The target is a phosphoribosyltransferase domain-containing protein.

Target sequence: MEKNTKVIIDKLGTKLVALPQPIHLLAICTGGITVAKMLAAYLRRKKIKASYYEVWTNLIKGKSYIWKTNFGKEDYIGSAVIVDDVIWHGTHLPSIKKYLKKLNSRKRIYIASLLDCNHKSDFAVFR

Starting binder: LPPVRTADGKTPNLQELSALALVLKNYIQRLAARIDGLKADGNADPNTLALAIEQRDGRVAAYRDTKRTMQ

The predicted pose of the binder on its target:
Amino acid sequence: MEKNTKVIIDKLGTKLVALPQPIHLLAICTGGITVAKMLAAYLRRKKIKASYYEVWTNLIKGKSYIWKTNFGKEDYIGSAVIVDDVIWHGTHLPSIKKYLKKLNSRKRIYIASLLDCNHKSDFAVFR
Amino acid sequence: LPPVRTADGKTPNLQELSALALVLKNYIQRLAARIDGLKADGNADPNTLALAIEQRDGRVAAYRDTKRTMQ
């Protein structure tokens, strides 16, 4: 996956370079892990401060919740970008957005994906 | 099925389509494993299973369209 997908992940990275630094890449696990790590590597190669984080979600009765994350209030300086490989309905986005608003209600929340099926992402490579 | 396009509305090149197909294939494989696990779990929430099947079927459709566009 990594070598063959690098071309489109780097293309996604080019769309993030102007965001306020440091750029915090919050992977929706597990689909977002490789994308977020490779985005962080791309941004760091461009001398942009970027860090990788994980958000673990689950569904109960069709409703998403976060059961584990390493991104907290002390990290929320600069930009937070929610990252997944494919976003269709964005089922996990509302719970993650609510969490980020709780940490800092004044910051804009960004969403990035490789494939954005329903216009849920601010940044995408394909639609 | 509408054709996959770059976010700026252009036709993706073959390298880009190949990369997308791999992303979709890997995602379908993860969803298939999750669906199998939910079916084996006697306590799995039916709405969770139905959502996973819907997500898998949508990605299969996108994968088929991507492969067709590569031809």

Every structure and every effect on binding described here is predicted by computation, not measured.

## Candidate 1: L22R

L22R, in the binder's first helix, is predicted to be helpful. Leucine rests against target M1 and N4, whereas arginine has no lasting partner. Elsewhere, binder A19 and L51 pick up target N4 and N58 respectively, while binder Q15 and R59 lose their packing against target V7 and V86. These exchanges do not clearly explain the gain. The candidate becomes the running best.

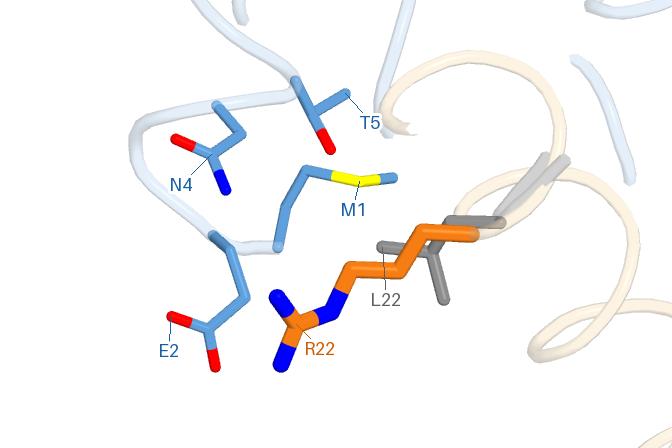
L22R with target M1, E2, N4 and T5, showing the old side chain in gray, the new one in orange and the target's residues in blue. In every panel, a dashed line is a polar contact in that particular model; a bond that most other predictions lack is treated as absent in the text.

## Candidate 2: E16F

E16F, also in the first helix, is predicted to destabilize the complex severely. Glutamate lies against target I8 and F126 and forms a salt bridge with target K11. Phenylalanine still touches K11 and F126 and trades I8 for target V7, but it cannot pair with the lysine's charge. The lost salt bridge is a likely cause, and E16 stays.

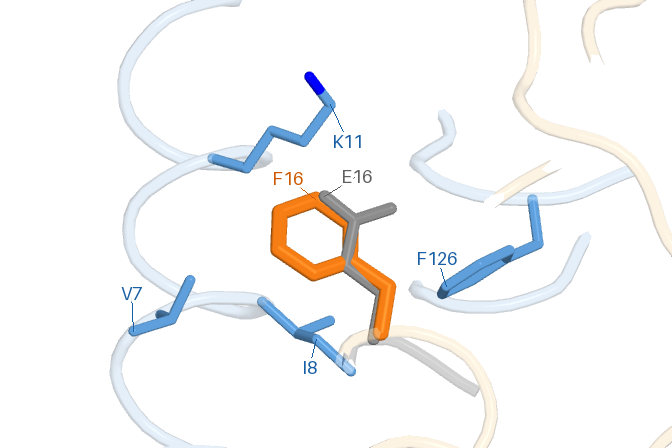
E16F beside target V7, I8, K11 and F126.

## Candidate 3: R5L

The swap R5L, in the binder's opening loop, is predicted to be harmless. Both residues make a backbone-to-backbone hydrogen bond with target R127, which probably explains why the side chain matters little here. With nothing gained, the swap is not kept.

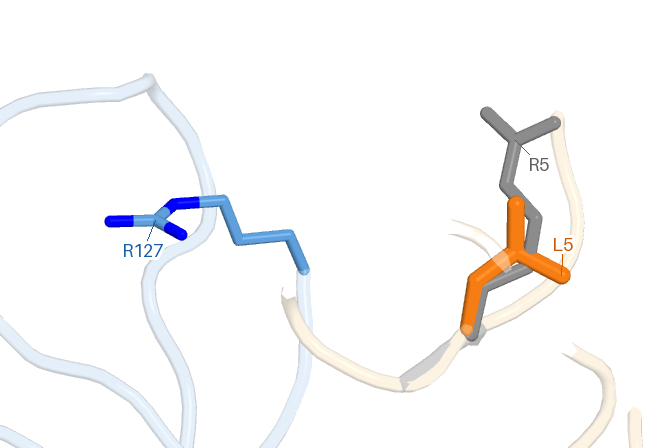
R5L next to target R127.

## Candidate 4: D45S

D45S, in the loop between the binder's helices, brings no predicted change. Aspartate only grazes target N58 and serine makes no lasting contact, so there seems to be little to lose. The running best stands.

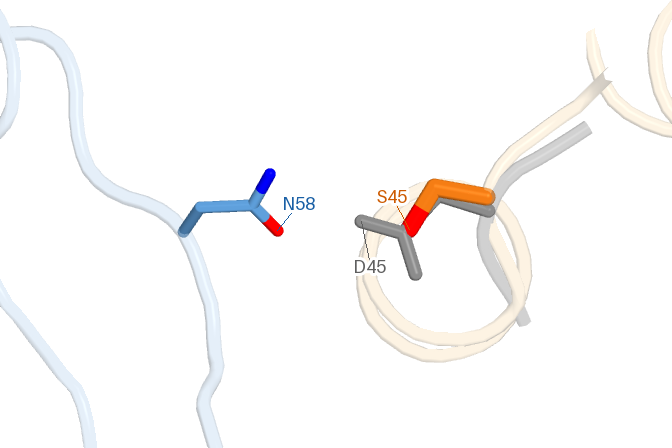
D45S near target N58.

## Candidate 5: N47Q

N47Q, early in the second helix, is a predicted loss. Asparagine sits against target L59, while glutamine, one methylene longer, meets target K61 instead. Binder Y27 also loses its hydrogen bond and packing with target T30, and binder L51 leaves target N58. This suggests that a small swap can disturb the seating of both helices. N47 is retained.

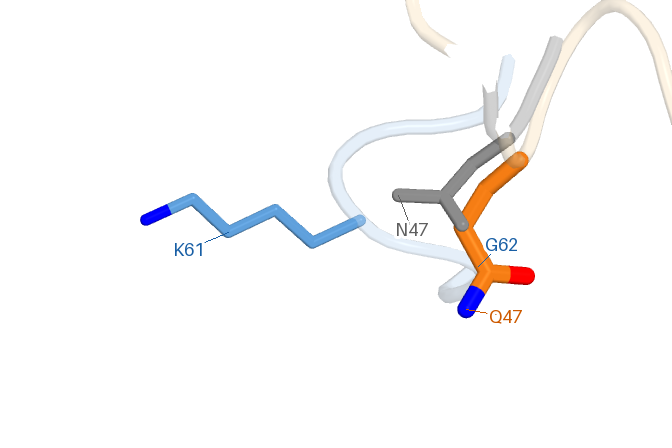
N47Q with target K61 and G62, the old binder overlaid on the new pose.

## Candidate 6: A7E

A7E, in the opening loop, is predicted to be harmful. Alanine nestles against target A124 and forms a backbone-to-backbone hydrogen bond with target V125. Glutamate instead makes salt bridges with target K15 and R127 and a hydrogen bond to the A124 backbone. The new charge pairs apparently do not repay the loss of alanine's close fit and its bond to V125. The swap is dropped.

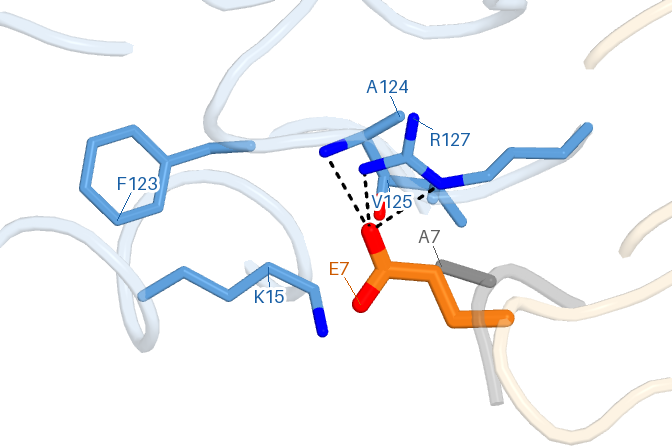
A7E among target K15, F123, A124, V125 and R127.

## Candidate 7: L51T + D65R

L51T + D65R, both in the second helix, is predicted to stabilize the complex. Leucine 51 touches target N58, L59 and H92. Threonine keeps the N58 contact and hydrogen-bonds to the L59 backbone. At position 65, aspartate has no regular partner, while the longer arginine reaches the backbone of target R127 with a hydrogen bond.

Binder Y27 also gains a bond to the backbone of target T30, and binder N47 and E54 meet target I60 and L59 respectively. Satisfying the target's backbone groups plausibly helps, though neither swap can be credited alone. Both enter the running best.

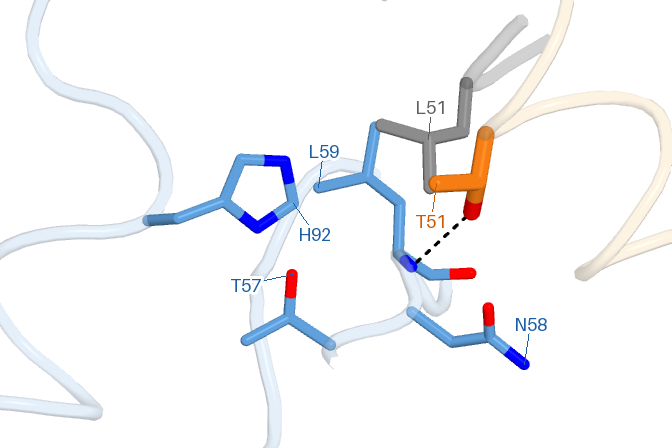
L51T with target T57, N58, L59 and H92.

## Candidate 8: L20W

L20W, in the first helix, is inferior by the score. Leucine fits against target L115 and F126, and tryptophan extends that reach to target V86 and L114. Its neighbors lose ground, however: binder E16, A19 and L24 part from target F126, I8 and V86 respectively, although binder Y27 gains target D85. The large ring may crowd a patch that leucine already fills, and L20 stays.

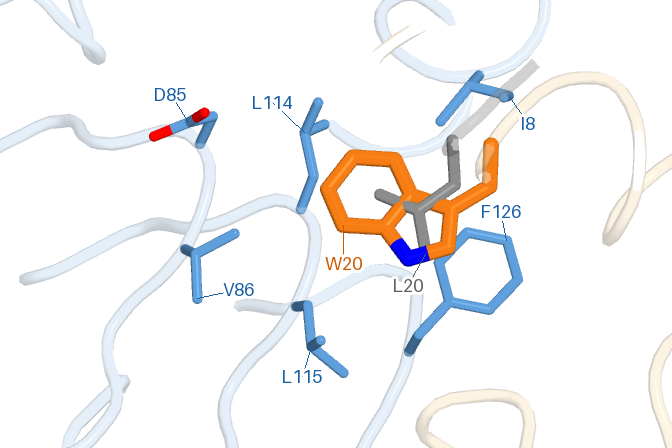
L20W surrounded by target I8, D85, V86, L114, L115 and F126.

## Candidate 9: T6D

The opening-loop swap T6D is predicted to be neutral. Threonine brushes target V125, F126 and R127, and aspartate brushes only V125 and F126. Binder A7 loses its packing against V125 at no evident cost. Position 6 appears to contribute little through its side chain, and the running best is unchanged.

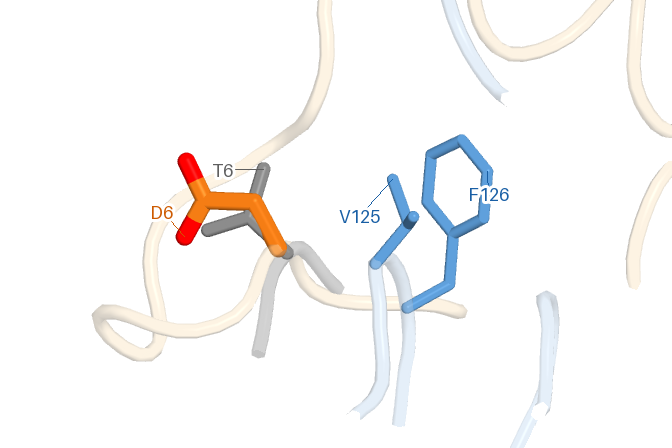
T6D alongside target V125 and F126.

## Candidate 10: R22E + E54R

R22E + E54R, a charge reversal in each helix, is level with the running best by the score. Glutamate 22 finds target M1 where arginine has no fixed partner, while arginine 54 only skims target L59, against which glutamate rests. Binder A7 gains contacts with target A124 and R127, but binder L24, Y27 and T51 give up contacts with target V86, T30 and N58. The effects may cancel or may all be small. Neither swap is carried forward.

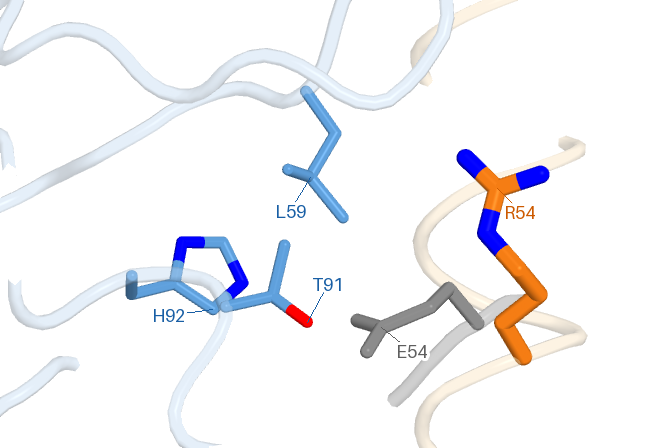
E54R near target L59, T91 and H92.

## Candidate 11: R5W + R59Y

R5W + R59Y is a large predicted loss. In the opening loop, tryptophan 5 spreads across target L115, C117, F126 and R127, and the backbone bond to R127 passes from binder position 5 to T6. Binder V4 leaves target F126, and binder A7 loses its hold on target V125, as though the loop has slipped.

In the second helix, arginine 59 forms salt bridges with target D84 and D85. Tyrosine hydrogen-bonds to D85 and touches target V86, but offers no positive charge. Either the shifted loop or the lost salt bridges could account for the result, and both swaps are discarded.

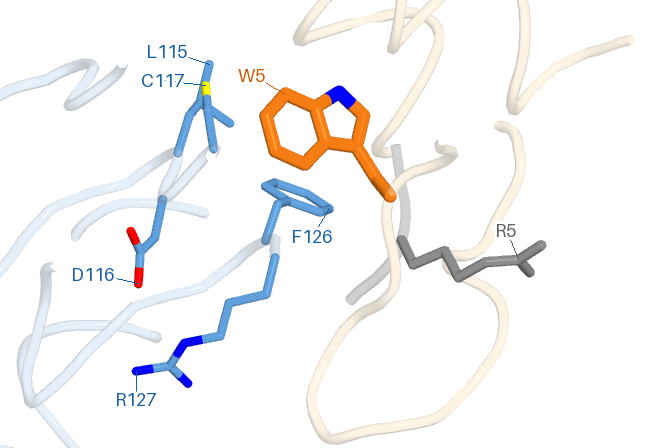
R5W against target L115, D116, C117, F126 and R127.

## Candidate 12: A61I

A61I, in the second helix, is predicted to be harmless. Alanine and isoleucine both lean on target W88, so the extra nonpolar bulk seems to add little. Binder A7 gains target A124, while binder T51 loses target N58. The running best keeps alanine.

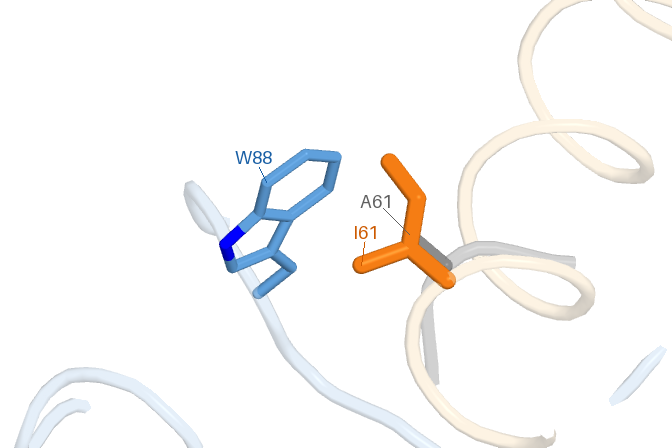
A61I beside target W88.

## Candidate 13: R22L

R22L, which restores the starting residue in the first helix, yields neither a predicted gain nor a loss. Leucine now touches target E2, whereas arginine has no persistent contact. Arginine's advantage in candidate 1 does not reappear, so it may depend on the rest of the binder. R22 remains.

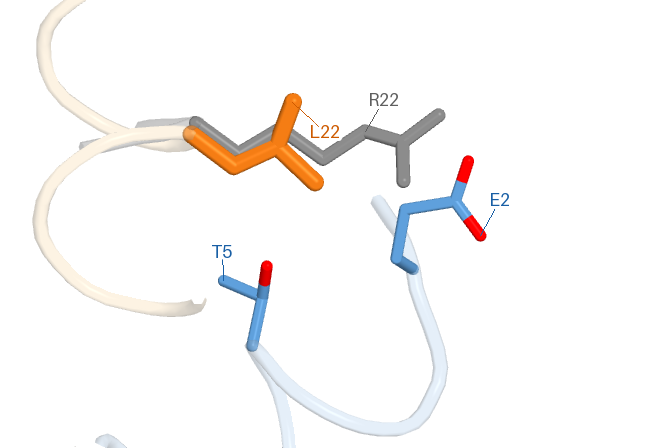
R22L with target E2 and T5.

## Candidate 14: R5K

R5K leaves the predicted stability of the complex about where it is. Lysine preserves the loop's backbone hydrogen bond with target R127, and binder A7 picks up target A124. As with leucine, the side chain seems interchangeable while that bond survives. The swap is not adopted.

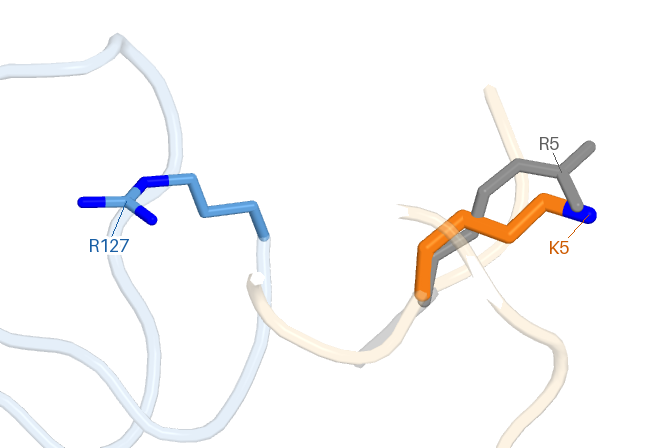
R5K next to target R127.

## Candidate 15: G58E

G58E, in the second helix, is superior by the score. Glycine hardly reaches target W88, while glutamate lies against it and hydrogen-bonds to the backbone of target H89. Covering the tryptophan probably helps, and replacing a flexible glycine may also steady the helix. The swap joins the running best.

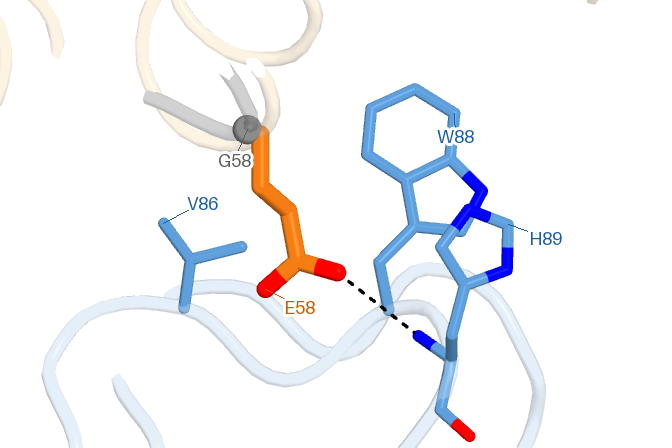
G58E with target V86, W88 and H89.

## Candidate 16: Y27E

Y27E, in the first helix, is a predicted gain. Tyrosine sits against target T30 and G31, hydrogen-bonding to both backbones and to the T30 side chain. Glutamate keeps all of this except the T30 backbone bond, but brings its negative charge near target D85.

Binder R22 and V23 gain contacts with target T5 and L114 respectively, and binder R30 bonds to target T34. Meanwhile, binder V4 leaves target L115 and binder E58 loses its bond to target H89. The smaller side chain may let the first helix settle well enough to outweigh the repulsion. This candidate becomes the running best.

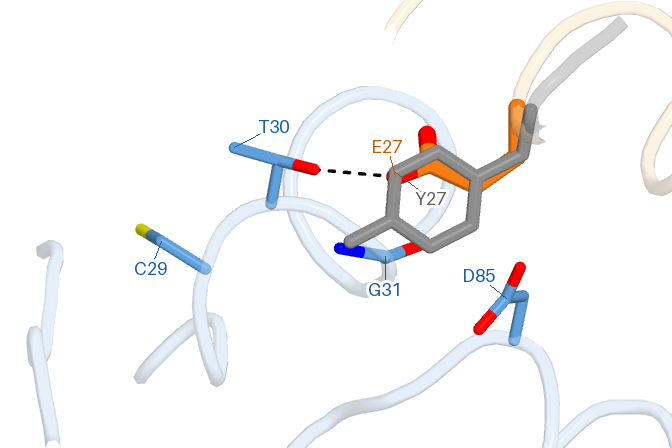
Y27E among target C29, T30, G31 and D85.

## Candidate 17: E16L + R34D

E16L + R34D, both in the first helix, is predicted to be very harmful. The binder adopts a different pose, with leucine 16 against target T34 and L114 in place of glutamate's partners, target I8, K11 and F126. Arginine 34 makes only glancing contact with target T30, W56 and W67, and aspartate has no stable partner. Loss of the K11 salt bridge is a likely contributor, as in candidate 2, but R34D may share the blame. Neither swap is kept.

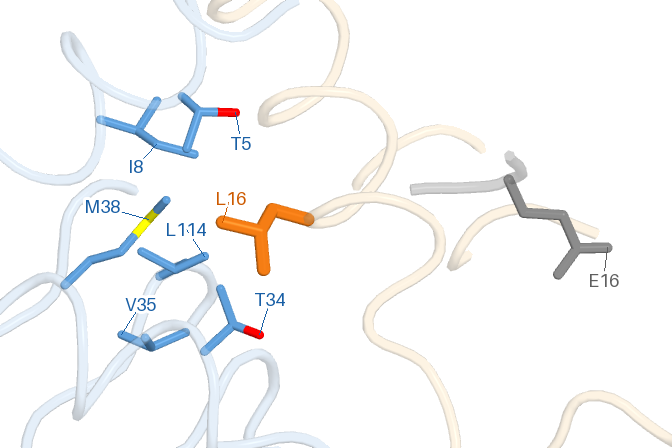
E16L with target T5, I8, T34, V35, M38 and L114, the old binder overlaid on the new pose.

## Candidate 18: Q15I + A61W

Q15I + A61W makes no appreciable difference by the score. In the first helix, isoleucine 15 meets target N4, replacing glutamine's faint contact with target V7. In the second, tryptophan 61 rests on target W88 just as alanine does. Binder L1, R22 and N47 lose contact with target W88, T5 and I60 respectively. Bulk at position 61 again shows no evident benefit, and both swaps are left out.

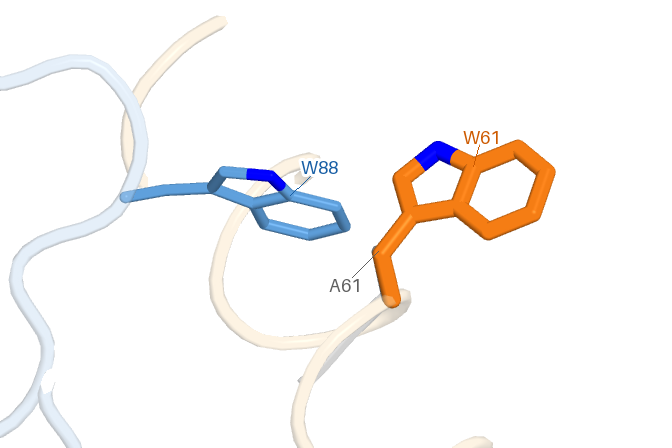
A61W beside target W88.

## The overall best

Candidate 16 is the overall best. It carries L22R + Y27E + L51T + G58E + D65R, is far superior to the start by the score, and has a confidently predicted interface.

Final binder: LPPVRTADGKTPNLQELSALARVLKNEIQRLAARIDGLKADGNADPNTLATAIEQRDERVAAYRRTKRTMQ

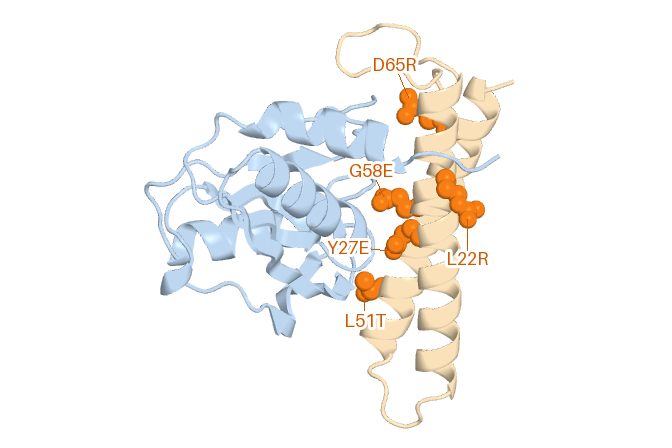
The whole final complex, with the target in pale blue, the binder in pale orange and the side chains that differ from the start as orange spheres.

## What this target wants

The predictions favor a modestly sized nonpolar center flanked by matching charges. Binder V4, P12, A19, L20, V23 and L24 cover a surface that includes target I8, V86, L114, L115 and F126. Glutamate at binder position 16 pairs with target K11, and arginine at 59 pairs with target D84 and D85. Every candidate lacking either residue is a large predicted loss, though only position 16 is tested alone.

In the opening loop, the predictions favor backbone bonds to target V125 and R127, with a small residue at binder position 7. Along the helices they favor glutamate at 27 by target T30 and G31, asparagine at 47, and glutamate at 58 against target W88. Threonine 51 and arginine 65, both bonded to target backbone, are favored as a pair.

Binder positions 6, 45 and 61 tolerate the swaps tried, position 5 accepts leucine or lysine, and the preference at 22 appears to depend on context. The changes to avoid are a nonpolar residue at 16, tryptophan at 20, glutamate at 7, glutamine at 47, and aromatics at 5 and 59 together. Added contacts alone do not ensure a predicted gain, especially when they displace a salt bridge, a backbone bond or a neighbor's fit.